The target is the bacterial SMC-Scp complex subunit ScpB.

Target sequence: MERAQLKSVLEAMIFTSEFPLSVDQAREVLGPVTQAEIVQAIEELREECGAQGRGLRIEEVAGGYRFTTKPEHFQWLKRLIRTRHERRFSLPALETLAIIAYRQPITKGEIESIRGVSSDGVLETLLERGLVKIRGRKEGLGRPILYGTTQEFLEYFGLKSLEDLPKWRKDETAETPLTDEQRQPIQTPQTAD

Starting minibinder: MSKKLKAIAAFVKQFIKNNPDIEVTIIDDGDDLEVKVKSDDPDDDKVIFVAAMVKYLLKEEKQ

All structures and effects on binding described here were computed, and none was measured in an experiment.

## Trial 1: E23Q, A52M, M53F

With E23Q, A52M and M53F, predicted affinity was essentially unchanged, and the starting design remained the current lead. On the binder's second helix, Met52 extended alanine's contact with target Glu95 to Leu91 and Leu94, while Phe53 added target Ala101 and Pro166 to methionine's partners. However, the pose shifted and binder Tyr56 lost its hydrogen bond to target Arg103, perhaps offsetting the extra packing. Position 23 had no stable contact in either form.

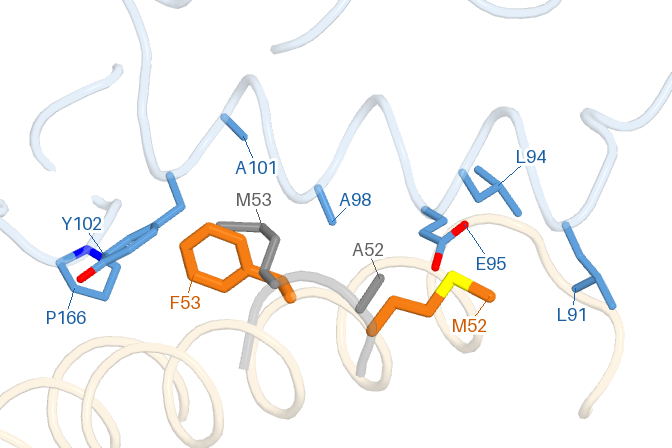
M53F and A52M, with old side chains in gray, new ones in orange, and target residues including Leu94, Glu95 and Tyr102 in blue. Only one of the repeated predictions is pictured each time, with dashes for its possible hydrogen bonds; the text goes by what most predictions agree on, which may be fewer bonds.

## Trial 2: M1W, F11L, V37A, A52V

The combination of M1W, F11L, V37A and A52V scored below the current lead. It could not be placed reliably on the target, so any explanation rests on the old contacts. Binder Phe11, in the first helix, had rested against target Leu165 and Pro166, which a smaller leucine may have covered less well. Ala52 had touched target Glu95, whereas Met1 and Val37 had no lasting partners.

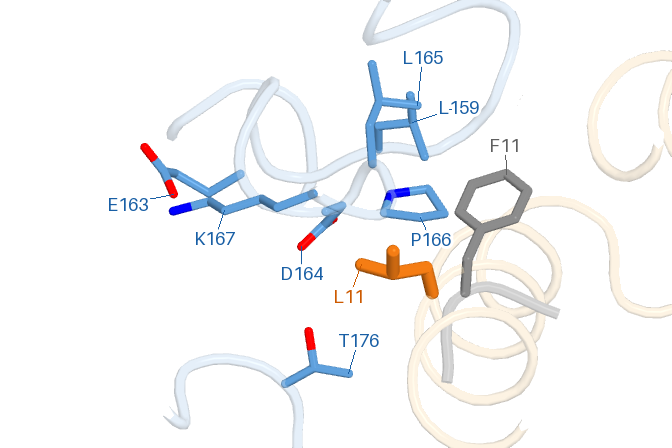
F11L near target Leu159, Leu165 and Pro166, with the variant overlaid on the earlier pose.

## Trial 3: K4M, A7Q, F15L, M53V

K4M, A7Q, F15L and M53V together made a far better predicted binder, which became the current lead. In the first helix, Gln7 kept alanine's contact with target Pro166 and added a hydrogen bond to the Lys167 backbone. Leu15 settled against target Phe157, which phenylalanine had only grazed, and Met4 stayed beside Trp168. Val53 gave up target Ala98 and Leu165, kept Tyr102 and gained Pro166.

As the pose shifted, binder Ile8, Phe11 and Gln14 gained contacts with target Pro166, Leu159 and the Gly158 backbone, respectively. A closer fit along this target loop probably helped, though no single mutation could be credited.

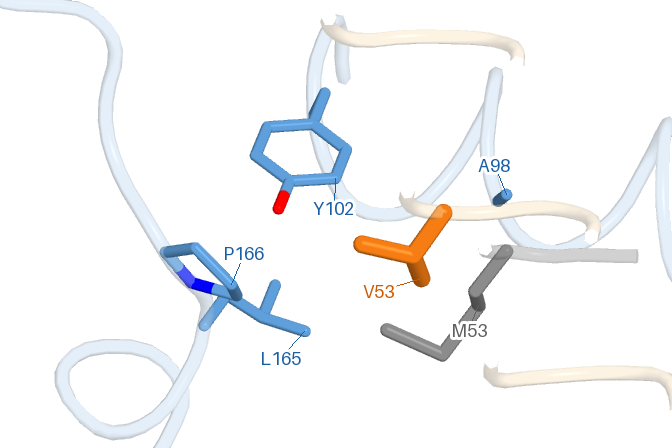
M53V among target Ala98, Tyr102, Leu165 and Pro166.

## Trial 4: L5I, V37I, I48N

Predicted affinity rose with L5I, V37I and I48N, and all three entered the current lead. Binder Ile48, in the second helix, had touched target Leu91 and Leu94; the polar Asn48 retained only Leu91. Positions 5 and 37 made no stable target contacts. Losing hydrophobic packing hardly explains a gain, but small adjustments may have helped, since binder Lys55 now lay against target Glu95 and Leu57 against Trp168.

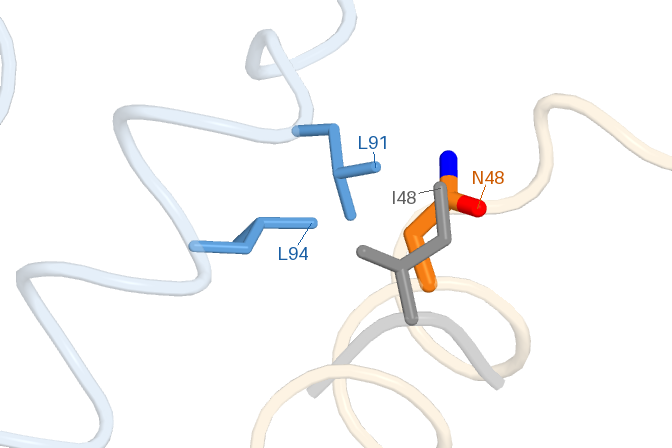
I48N beside target Leu91 and Leu94.

## Trial 5: E61Q

E61Q was predicted to be harmless but no real help, and it was not kept. Near the end of the binder's second helix, glutamine leaned on target Trp168, which glutamate had only brushed. Neither the charge nor the added contact seemed to matter much here.

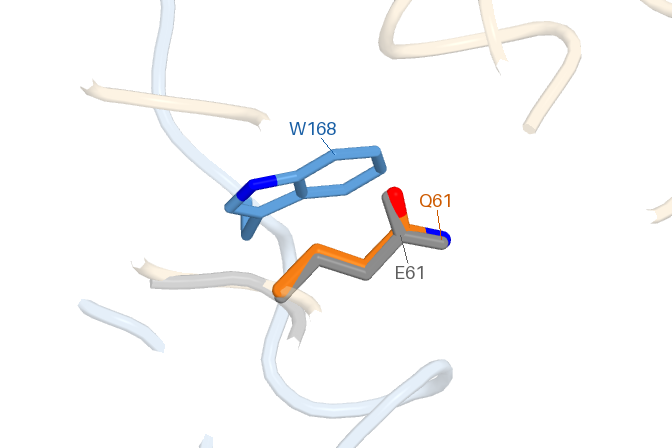
E61Q next to target Trp168.

## Trial 6: D45L, A52M, L57H

A variant carrying D45L, A52M and L57H scored far below the current lead, and its position on the target was uncertain. Binder Asp45, at the start of the second helix, had hydrogen-bonded to target Tyr156 and the Phe89 backbone, bonds a leucine side chain cannot make. His57 also put a polar ring where leucine had met target Tyr102, Pro166 and Trp168. Either change was a likelier cause than Met52, which had been tolerated in trial 1.

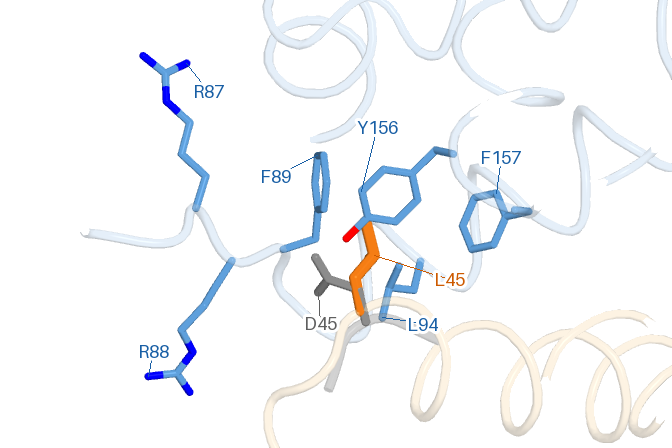
D45L with target Arg88, Phe89, Leu94 and Tyr156.

## Trial 7: D44E, K55R, Y56K

D44E, K55R and Y56K sent predicted affinity sharply down, leaving no dependable model of the complex. Binder Tyr56 had lain against target Ile99 and Tyr102 while hydrogen-bonding to Arg103. Lysine removed the ring and would bring positive charge toward that arginine, a plausible source of harm. The other mutations preserved charge, at binder Lys55, which had paired with target Glu95, and Asp44, which had scarcely reached Arg88.

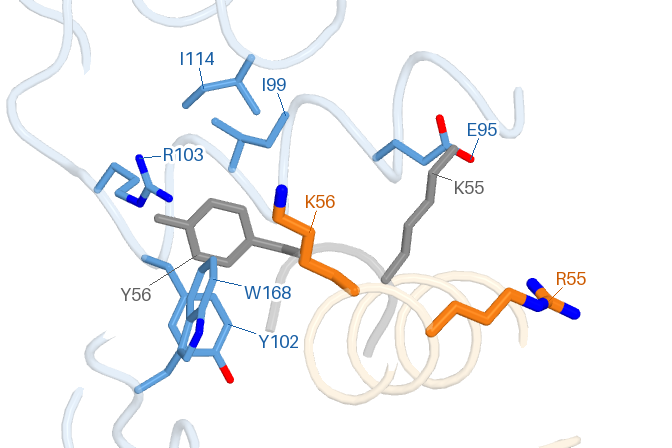
Y56K and K55R near target Glu95, Ile99, Tyr102 and Arg103.

## Trial 8: L15E

L15E alone gave a poorer predicted binder. Leucine's contact with target Phe157 disappeared, and the new carboxylate sat near target Asp164, where repulsion would be expected. Binder Phe11 and Gln14 also lost their hold on target Leu159, and Gln14 its bond to Gly158. An acid apparently unsettled this part of the first helix's interface.

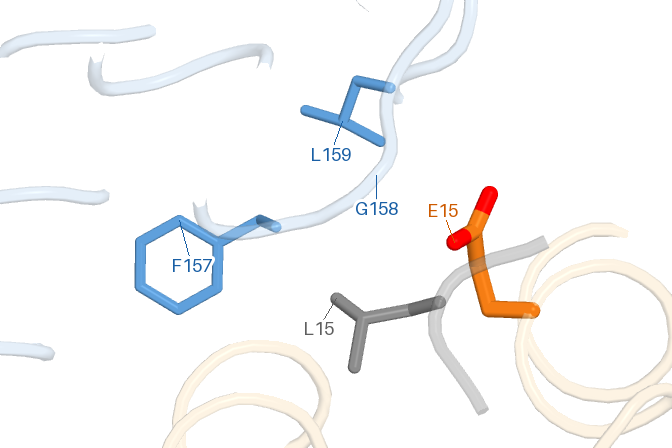
L15E beside target Phe157, Gly158 and Leu159.

## Trial 9: M4F, D41Y, L57W

Together, M4F, D41Y and L57W were predicted to be harmful. Binder Phe4 reached target Pro166, Lys167 and Trp168, and Trp57 formed hydrogen bonds to Tyr102 and the Pro166 backbone. In a binder loop, however, Tyr41 traded aspartate's salt bridge with target Arg88 for contacts with Phe74, Lys78 and His85. Binder Lys3 also approached the like-charged target Arg169. These electrostatic costs may have outweighed what the larger rings added.

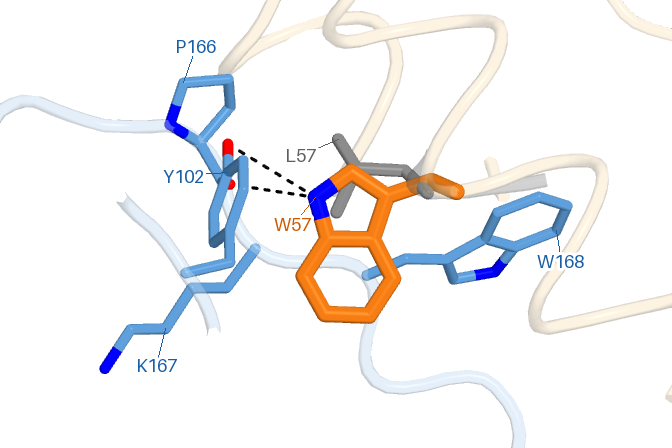
L57W among target Tyr102, Pro166, Lys167 and Trp168.

## Trial 10: F11Y, N18F, D45S, V53T

Predicted affinity fell steeply with F11Y, N18F, D45S and V53T. Binder Ser45 still bonded to the target's Phe89 backbone but lost Arg88, Leu94 and Tyr156. Phe18 could not reproduce asparagine's hydrogen bond to target Arg57. Tyr11 and Thr53 introduced hydroxyls at nonpolar contacts and lost target Leu159 and Pro166, respectively. Each mutation gave something up, so the damage may have been shared.

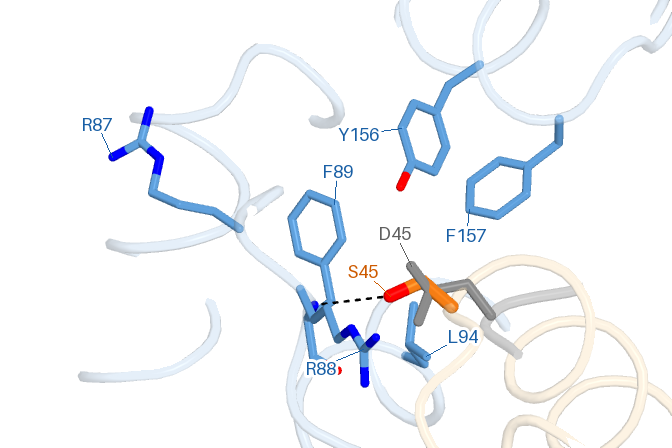
D45S near target Arg88, Phe89, Leu94 and Tyr156.

## Trial 11: I8T, N18S, D40Y

I8T, N18S and D40Y produced a much poorer predicted binder with a shifted pose. Binder Thr8 lost isoleucine's contact with target Pro166, and the shorter Ser18 no longer bonded to Arg57. Position 40 was marginal with either side chain. Binder Gln7 and Gln14 lost target contacts too, suggesting that the first helix had loosened.

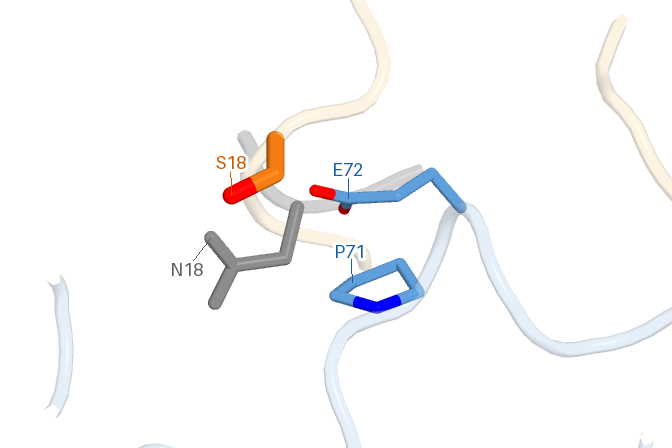
N18S near target Pro71 and Glu72, with the old binder superimposed on the new pose.

## Trial 12: M4I, D41N, D43Q, D45Q

The design with M4I, D41N, D43Q and D45Q scored far below the current lead. Although binder Ile4 touched target Trp168, the other mutations removed three negative charges near Arg88. That arginine lost its salt bridge to position 41 and its hydrogen bond to the backbone at 43. Binder Gln45 kept the bond to target Phe89 but not the one to Tyr156. Neutral amides seemed poor substitutes for this acidic cluster.

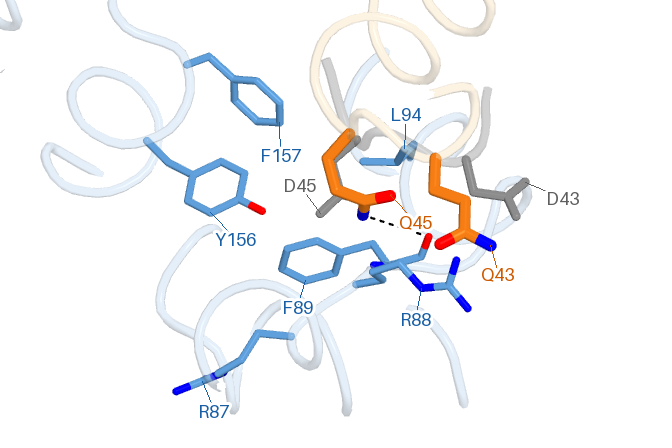
D45Q and D43Q beside target Arg88, Phe89 and Tyr156.

## Trial 13: A10V, N19L, E60A

A10V, N19L and E60A lowered predicted affinity. Binder Leu19 made firmer contact with target Phe74 than asparagine had, and position 10 stayed out of the interface. Ala60, however, could not maintain the second helix's salt bridge to target Arg103, probably the more important change.

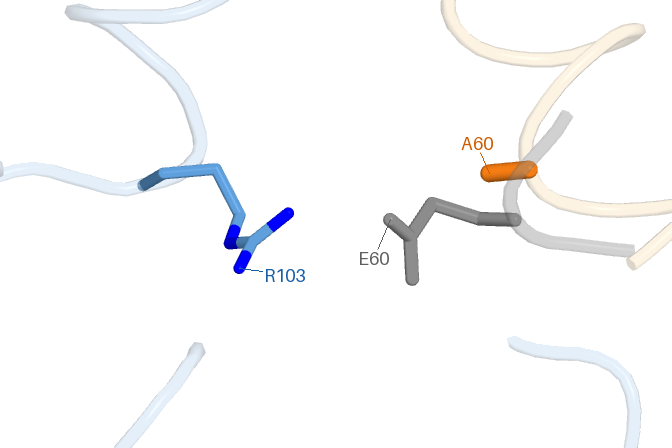
E60A with target Arg103.

## Trial 14: M4L, D40T, A52K

The set M4L, D40T and A52K was predicted to be harmful. Binder Leu4 met target Trp168, and Thr40 lost only a faint contact with Lys78. Lys52 added target Leu91 to alanine's partners, Leu94 and Glu95, while binder Lys55 ceased to lie against Glu95. A charge beside the leucines may have been unfavorable, but the contacts offered no clear explanation.

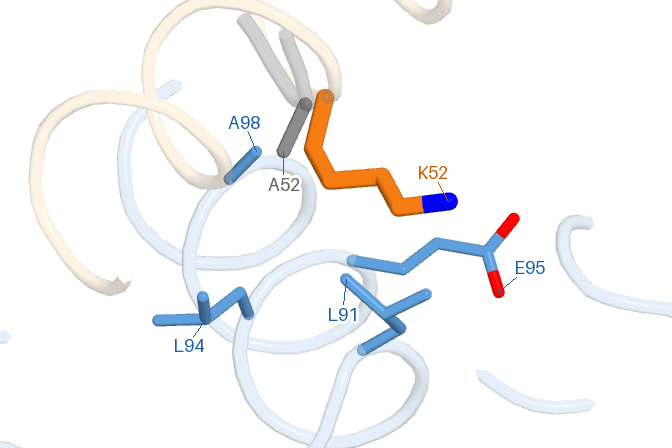
A52K among target Leu91, Leu94, Glu95 and Ala98.

## Trial 15: M4Q, Q14E, K55L

With M4Q, Q14E and K55L, the design scored below the current lead. Binder Gln4 touched target Trp168, but Glu14 lost both Leu159 and the hydrogen bond to the Gly158 backbone. Unlike glutamine, a glutamate side chain cannot donate to a backbone carbonyl. Leu55 also forfeited the salt bridge to target Glu95, so either loss could have contributed.

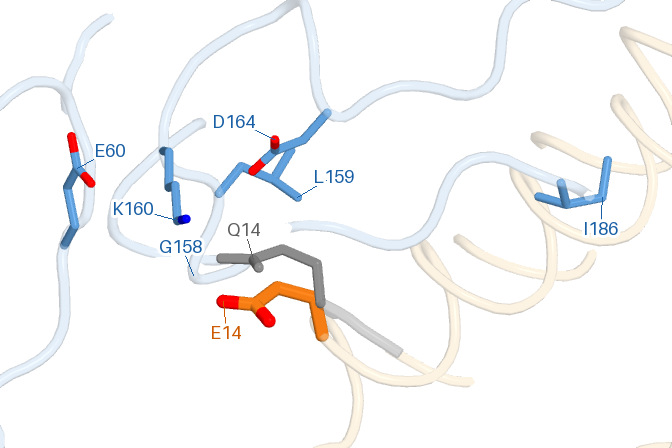
Q14E near target Gly158, Leu159, Lys160 and Asp164.

## Trial 16: V50L

V50L raised predicted affinity and joined the current lead. Neither side chain at this second-helix position made a lasting target contact. Elsewhere, binder Lys17 gained a hydrogen bond to the target's Gly158 backbone, while Asp21 lost a salt bridge to Lys78. The benefit was presumably indirect, perhaps through internal packing or leucine's greater helix propensity.

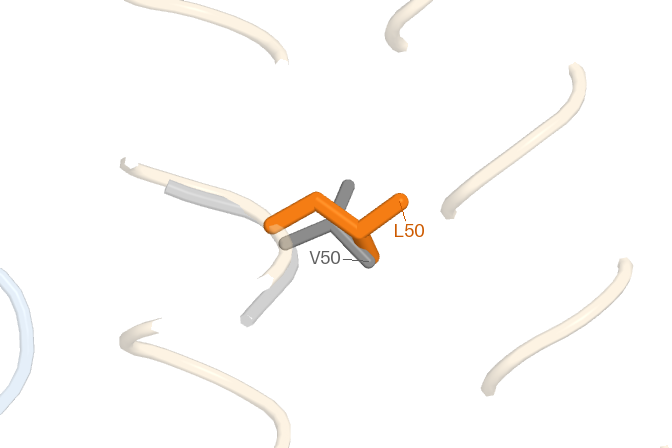
V50L, with no target residue near enough to be drawn.

## What the predictions favor

The best design, a far better predicted binder than the start, carried K4M, L5I, A7Q, F15L, V37I, I48N, V50L and M53V.

Final sequence: MSKMIKQIAAFVKQLIKNNPDIEVTIIDDGDDLEVKIKSDDPDDDKVNFLAAVVKYLLKEEKQ

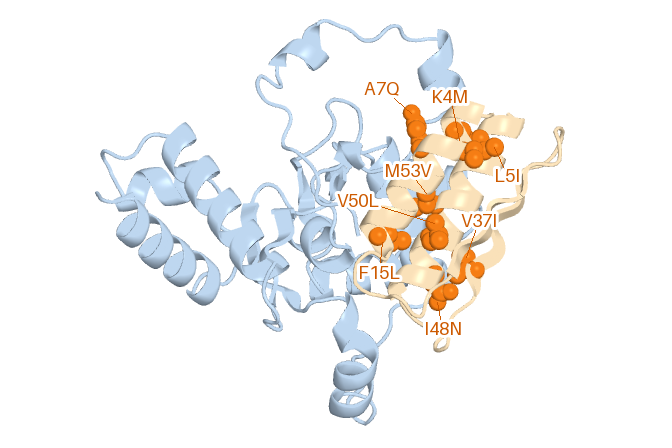
The final complex, with the target in pale blue, the binder in pale orange and side chains that differ from the start as orange spheres.

The predictions favor a hydrophobic face spanning both binder helices. Ile8, Phe11 and Leu15 covered target Phe157, Leu159, Leu165 and Pro166. Phe49, never mutated, sat against target Leu97, Ala98, Phe153 and Phe157, while Val53, Tyr56 and Leu57 gathered around Tyr102.

Around that face, the models favor matched polar groups: binder Gln7 and Gln14 for the target backbone, Asn18 for Arg57, Asp41 for Arg88, and Asp45 for Tyr156 and the Phe89 backbone. Binder Lys55 complemented target Glu95, and binder Glu60 complemented Arg103.

The predictions argue against an acid at binder position 15. Less certainly, because these mutations came in groups, they discourage replacing Asp45, breaking the salt bridges, making the hydrophobic face more polar, or adding bulk merely to gain contacts.